# Shaping a nanobody against a YgjP-like metallopeptidase domain

Our target was a YgjP-like metallopeptidase domain-containing protein from the Chryseobacterium group, with this sequence: MVIKWMEKRWGSCTRNGKITLNTELVKAPKVCIEYVMVHELCHLVIRNHTKDFYDLQAKIFPDWQKWKEKLEKTLA

Our starting binder was a 115-residue nanobody: EVQLVESGGGLVQTGDSLRLSCAASGSSIRYLNSAWFRQAPGKQRELVARVKSNGRTDYADFAKVRFTISRDTAKQTVYLQMSSLRPEDTAVYYCAVIDFGTPYWGQGTQVTVSS

Numbering runs sequentially along each chain, without an antibody scheme. Every structure and binding change here was predicted by computation, not observed in an experiment.

The site spanned several target helices and neighbouring loops. In CDR1, the binder's Ser27 and Ser28 met the target's His49, Tyr31 lay against its Tyr54, Trp64 and Gln65, and Asn33 hydrogen-bonded to its Glu72. In CDR3, the binder's Asp99 also bonded to His49, while Phe100 rested among the target's Trp10, Tyr35, Val36 and His39.

## 1. Ser27 to Leu

We began with Ser27 to Leu in CDR1, a predicted loss. The serine had rested against the target's His49, and with leucine the model found no convincing placement for the nanobody. Perhaps this spot did not suit a larger, greasy side chain.

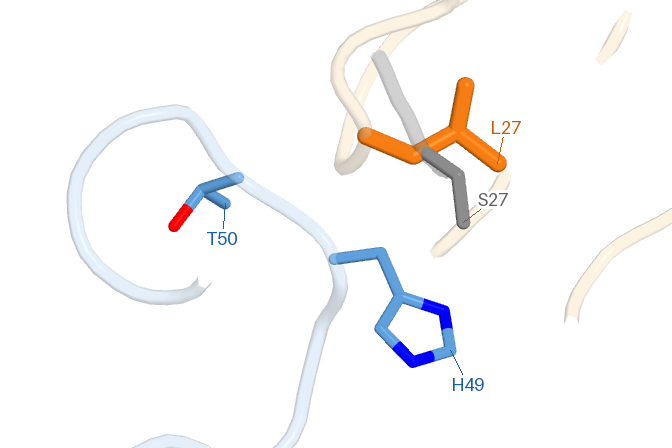
Ser27 to Leu near the target's His49 and Thr50, with the old side chain gray, the new one orange and target residues blue. The close-ups each come from a single predicted structure, whose polar contacts are dashed; the discussion ignores those that don't recur across predictions.

## 2. Ser53 to Trp

Ser53 to Trp, in CDR2, was expected to give a stronger binder. Serine had only grazed the target's Lys68. Tryptophan covered Gln65, Lys68 and Glu69 and hydrogen-bonded to Glu72, which lost its bond to the binder's Asn33. A broad ring probably suited the carbon stretches of these long helical side chains. This variant became the current lead.

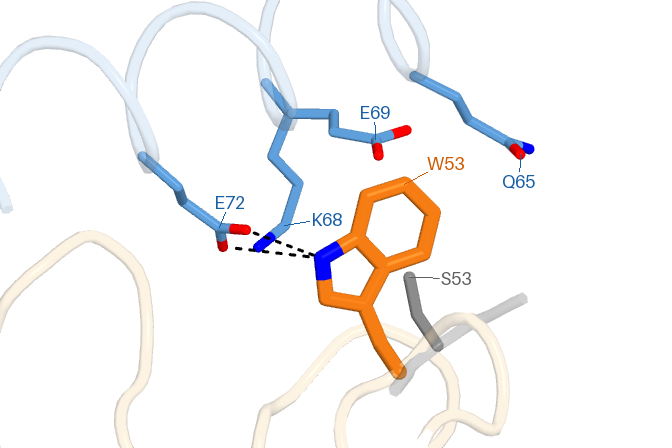
Ser53 to Trp with the target's Gln65, Lys68, Glu69 and Glu72.

## 3. Ser27 to Gly

Ser27 to Gly brought a large predicted loss. In the current lead, serine touched the target's His49 and hydrogen-bonded to its backbone. Glycine left the binding arrangement uncertain. Since both leucine and glycine fell short, a small polar side chain seemed to matter here.

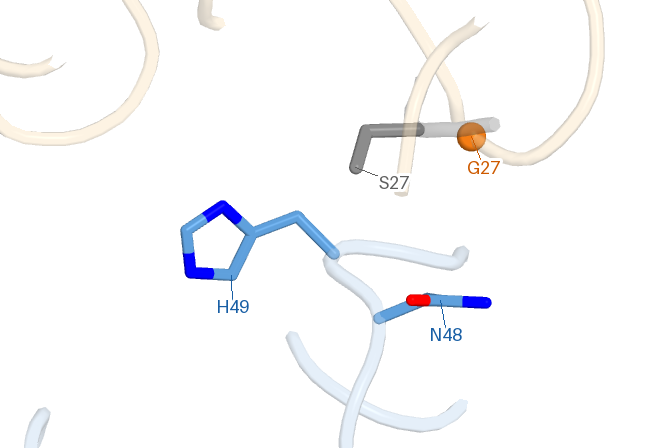
Ser27 to Gly beside the target's Asn48 and His49.

## 4. Trp53 to Glu

With Trp53 to Glu, the nanobody was less likely to bind, by the model. Glutamate formed a salt bridge with the target's Lys68 and a hydrogen bond with Gln65. But it gave up most of the ring's coverage and set a negative charge near Glu72, which plausibly outweighed those bonds.

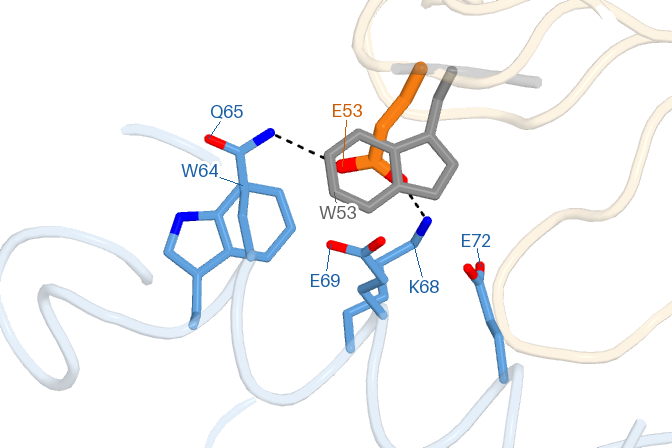
Trp53 to Glu among the target's Trp64, Gln65, Lys68, Glu69 and Glu72.

## 5. Gly26 to Asp

Gly26 to Asp, in CDR1, was expected to make a much weaker binder. Glycine had only brushed the target's Asn48, and the variant had no reliable pose. So faint a contact did not explain the result, though the loop may have needed glycine's backbone freedom.

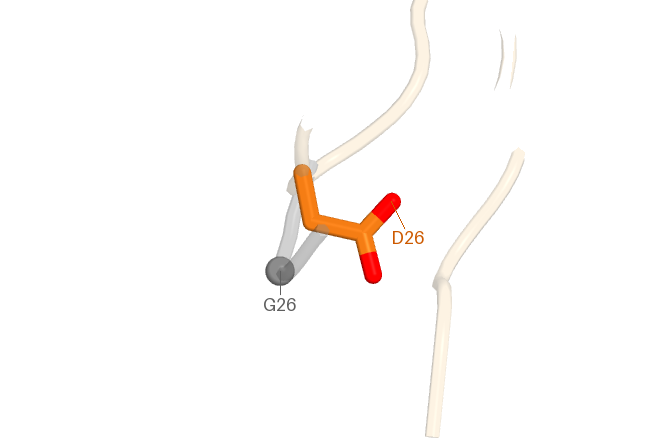
Gly26 to Asp laid onto the earlier design's pose, with no target residue close enough to draw.

## 6. Phe100 to Trp

In CDR3, Phe100 to Trp produced a predicted gain. Tryptophan kept the target's Trp10, Tyr35 and His39, traded Val36 for His49, and added hydrogen bonds to Glu40 and the backbone of Gly11. The nanobody shifted, losing its Tyr31 backbone bond to the target's Lys68 and its contacts with Trp5. This pocket apparently welcomed a large ring that could also hydrogen-bond, and the mutation was kept.

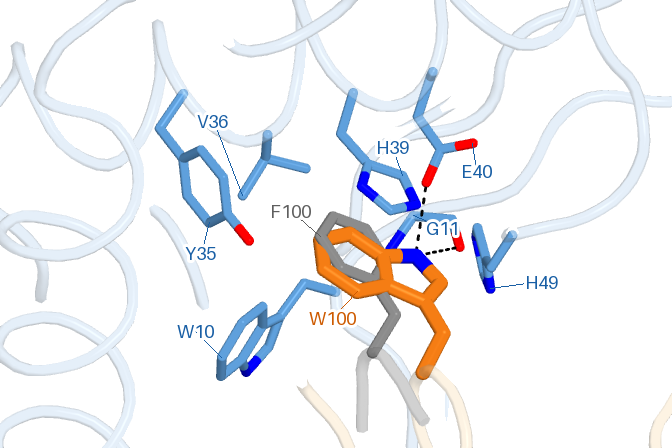
Phe100 to Trp amid the target's Trp10, Gly11, Tyr35, Val36, His39, Glu40 and His49.

## 7. Tyr31 to Gly and Leu32 to Glu

Together, Tyr31 to Gly and Leu32 to Glu left the nanobody far less likely to bind, by the model. In CDR1, tyrosine had lain against the target's Tyr54, Trp64 and Gln65, while leucine scarcely reached Tyr54. No dependable pose remained. The missing ring or the new charge could have been responsible, and this variant could not separate them.

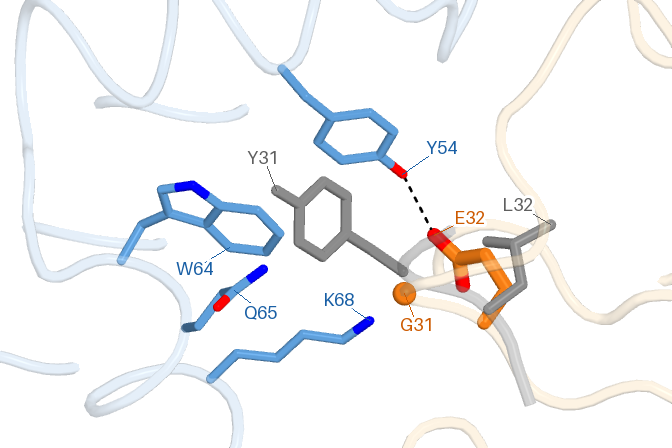
Tyr31 to Gly and Leu32 to Glu by the target's Tyr54, Trp64, Gln65 and Lys68.

## 8. Ser28 to Pro

Ser28 to Pro, also in CDR1, was expected to yield a stronger binder. Serine had touched the target's Thr50 and shared a backbone hydrogen bond with His49. Proline gave up that bond but nestled against Thr50, Lys51 and Tyr54, while the binder's Ser27 bonded to the His49 backbone. The ring may have both filled space and steadied the loop. Pro28 joined the current lead.

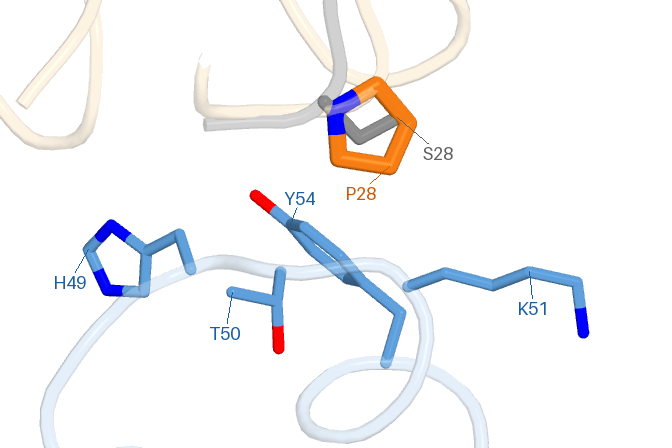
Ser28 to Pro against the target's His49, Thr50, Lys51 and Tyr54.

## 9. Trp53 to Arg

Trp53 to Arg came out as a predicted loss. Arginine formed a salt bridge with the target's Glu72, but no longer covered Gln65 or Glu69 and brought positive charge near Lys68. This mirrored the glutamate variant: on a patch of mixed charge, either sign met an unfriendly neighbour, which probably favored the neutral ring.

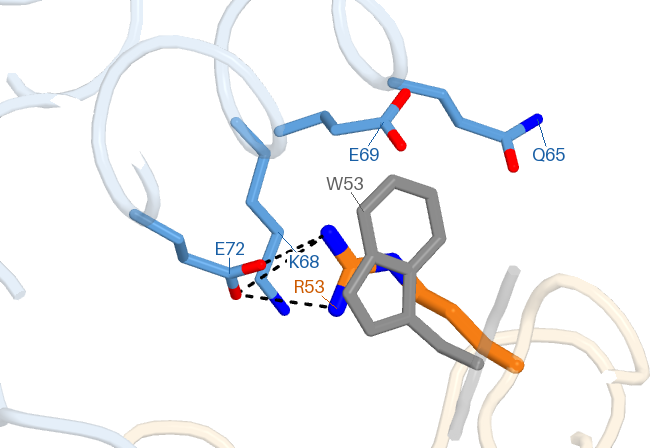
Trp53 to Arg facing the target's Gln65, Lys68, Glu69 and Glu72.

## 10. Asp99 to Trp

Asp99 to Trp, in CDR3, was expected to be a far weaker binder. Aspartate had both touched and hydrogen-bonded to the target's His49. With tryptophan, the model could not settle on a pose, possibly because a bulky ring had displaced a compact polar partner.

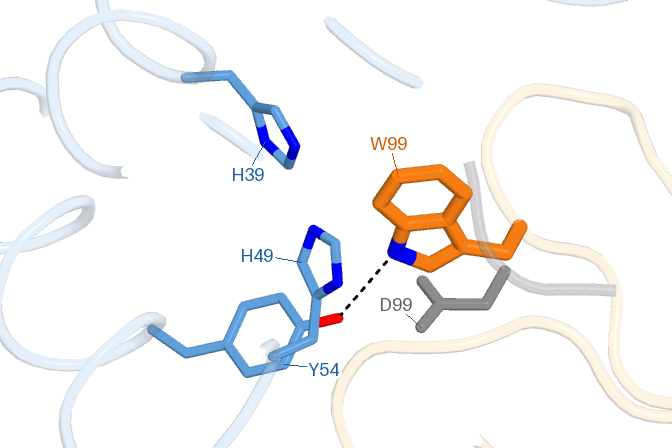
Asp99 to Trp near the target's His39, His49 and Tyr54.

## 11. Trp100 to Tyr

A large predicted loss followed Trp100 to Tyr. Tyrosine kept the same aromatic neighbours and the hydrogen bond to the target's Glu40, but lost bonds to Gly11, Glu7 and Arg9. The nanobody shifted, gaining polar contacts elsewhere while its Trp53 left the target's Lys68. With phenylalanine also behind tryptophan, the double ring's particular fit seemed important.

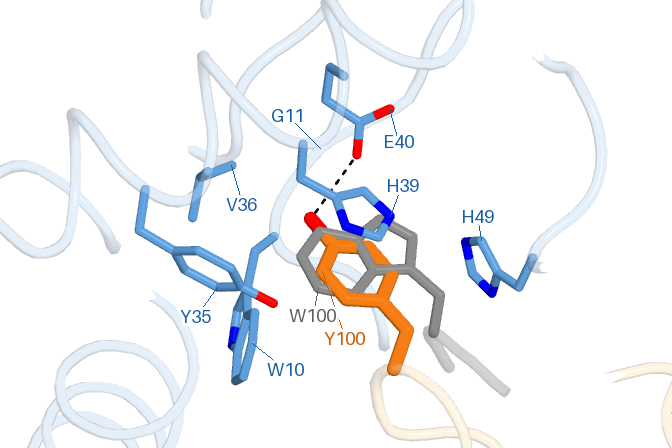
Trp100 to Tyr within the target's Trp10, Gly11, Tyr35, Val36, His39, Glu40 and His49.

## 12. Arg50 to Lys

Arg50 to Lys, in CDR2, left predicted binding essentially unchanged. Both long, positive side chains leaned on the target's Trp5. A salt bridge appeared between the binder's Lys52 and the target's Glu72, without evident benefit. The current lead kept arginine.

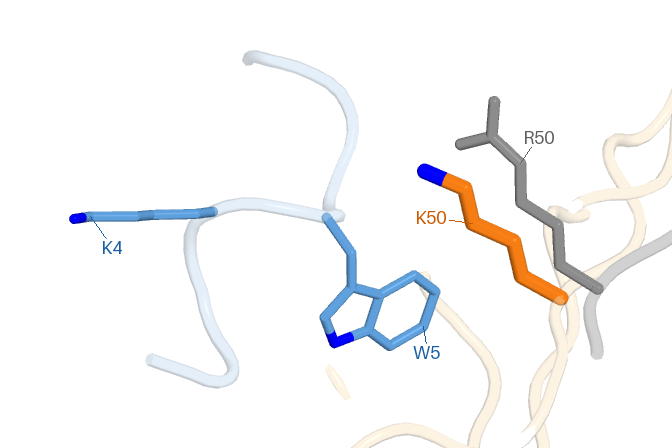
Arg50 to Lys next to the target's Lys4 and Trp5.

## 13. Thr102 to Val

After Thr102 to Val in CDR3, the nanobody was less likely to bind, by the model. Threonine had hydrogen-bonded to the target's Arg9, which valine hardly reached, and the binder's Trp100 lost its backbone bond to that arginine too. The two side chains are similar in size, which pointed to the missing hydroxyl.

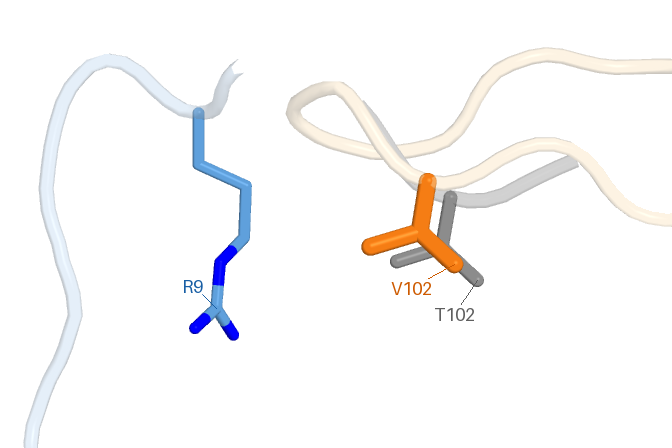
Thr102 to Val beside the target's Arg9.

## 14. Tyr31 to Leu

Tyr31 to Leu gave a steep predicted loss. Without tyrosine against the target's Tyr54, Trp64 and Gln65, the nanobody had no trustworthy placement. Leucine is hydrophobic but smaller and branched, suggesting that this patch needed a flat aromatic face.

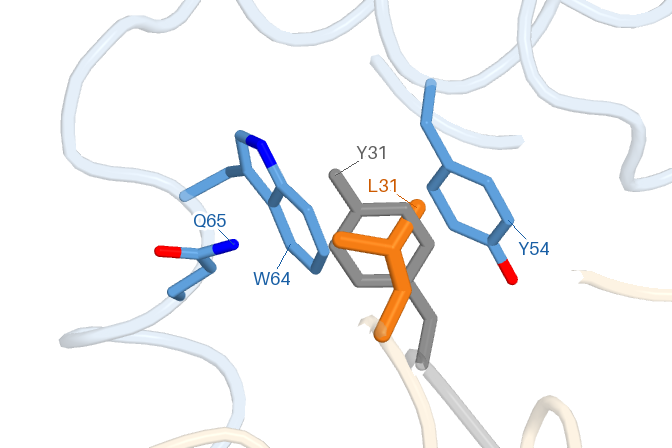
Tyr31 to Leu at the target's Tyr54, Trp64 and Gln65.

## 15. Tyr31 to Trp

Tyr31 to Trp was about as likely to bind as the current lead, by the model. Tryptophan met the same target residues, Tyr54, Trp64 and Gln65. That supported a need for an aromatic ring, with no apparent reward for a bigger one. Tyrosine stayed.

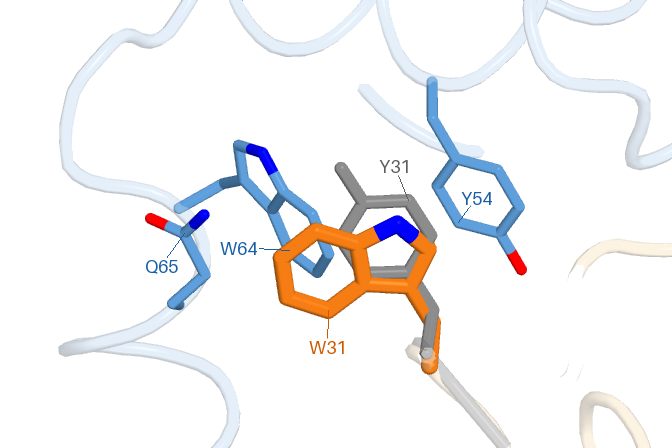
Tyr31 to Trp at the target's Tyr54, Trp64 and Gln65.

## 16. Asn33 to Asp and Ala96 to Ser

Asn33 to Asp in CDR1, paired with Ala96 to Ser at the base of CDR3, delivered a predicted gain. Asparagine had skimmed the target's Trp5 and Glu7, whereas aspartate sat near the like-charged Glu72. Serine lost alanine's contact with Trp5, as did the binder's Phe37, Arg50 and Ile98. The binder's Lys52 gained a salt bridge to Glu72, but that bridge had brought no evident benefit in variant 12. The contacts offered no clear explanation, and neither mutation could be credited alone. Both were carried forward.

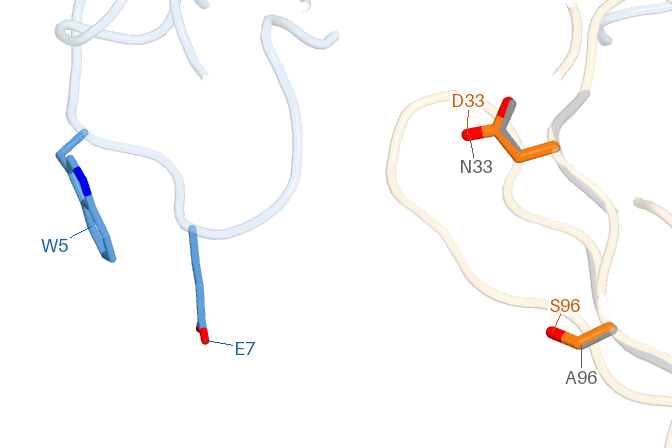
Asn33 to Asp and Ala96 to Ser with the target's Trp5 and Glu7.

## 17. Asp99 to Leu

Asp99 to Leu was expected to be a weaker binder. Leucine still touched the target's His49 but could not hydrogen-bond to it. The binder's Glu1 took up bonds to that histidine, while Trp100 lost contact with it. Alongside the tryptophan variant, this suggested that position 99 favored a small polar partner for His49.

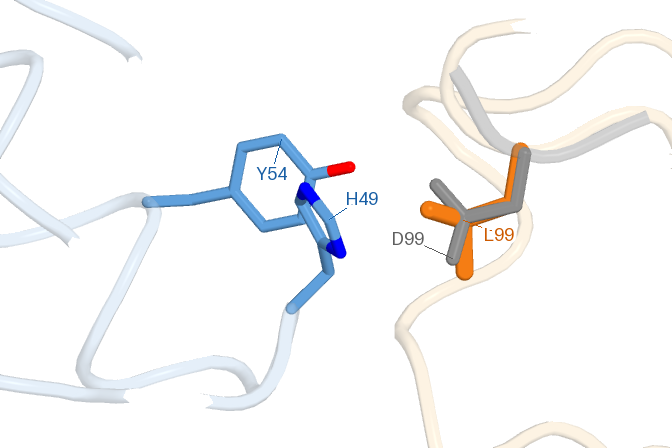
Asp99 to Leu by the target's His49 and Tyr54.

## 18. Gly101 to Glu

Gly101 to Glu, in CDR3, made the nanobody much less likely to bind, by the model. Glycine had lightly touched the target's Lys8, whereas glutamate lay against Arg9 and Trp10. The added contact did not account for the loss, but a side chain here may have strained the loop beside the binder's Trp100.

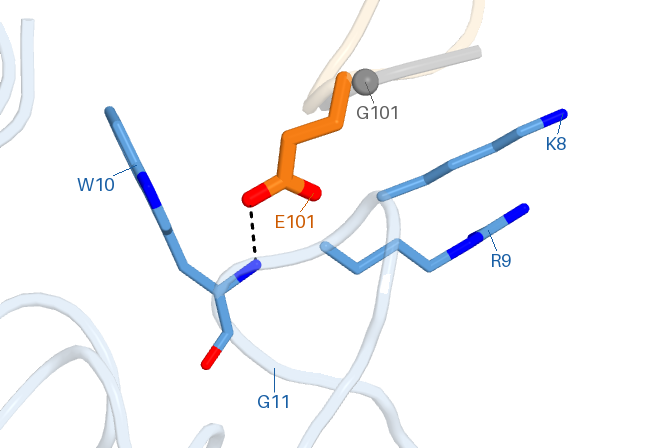
Gly101 to Glu along the target's Lys8, Arg9, Trp10 and Gly11.

## What this target wants from a binder

The best design was variant 16, which carried Ser28 to Pro, Asn33 to Asp, Ser53 to Trp, Ala96 to Ser and Phe100 to Trp. It had a confidently modelled interface and was expected to be a far stronger binder than the start.

Its sequence was: EVQLVESGGGLVQTGDSLRLSCAASGSPIRYLDSAWFRQAPGKQRELVARVKWNGRTDYADFAKVRFTISRDTAKQTVYLQMSSLRPEDTAVYYCSVIDWGTPYWGQGTQVTVSS

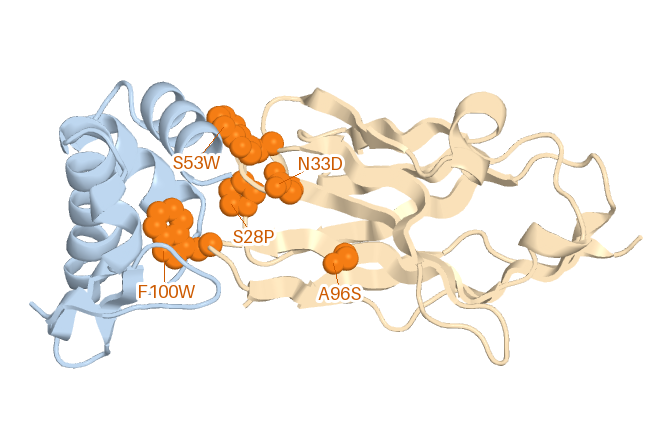
The whole final complex, with the target pale blue, the binder pale orange and side chains that differ from the start as orange spheres.

The predictions favored three aromatic anchors on the binder. Position 100 wanted tryptophan, sitting among the target's Trp10, Tyr35, His39 and His49 and bonding to Gly11 and Glu40. Position 53 wanted a broad, neutral ring across the target's Gln65, Lys68, Glu69 and Glu72. Position 31 accepted tyrosine or tryptophan against the target's Tyr54 and Trp64.

Around these anchors, the model preferred compact side chains: the binder's Ser27 and Asp99 bonding to the target's His49, Thr102 bonding to its Arg9, and Pro28 resting on its Thr50, Lys51 and Tyr54. Asp33 and Ser96 were supported only as a pair.

The predictions argued against a charge at binder position 53, a smaller ring at 100, leucine at 31, stripping the polar groups from 27, 99 or 102, and acidic replacements for Gly26 or Gly101.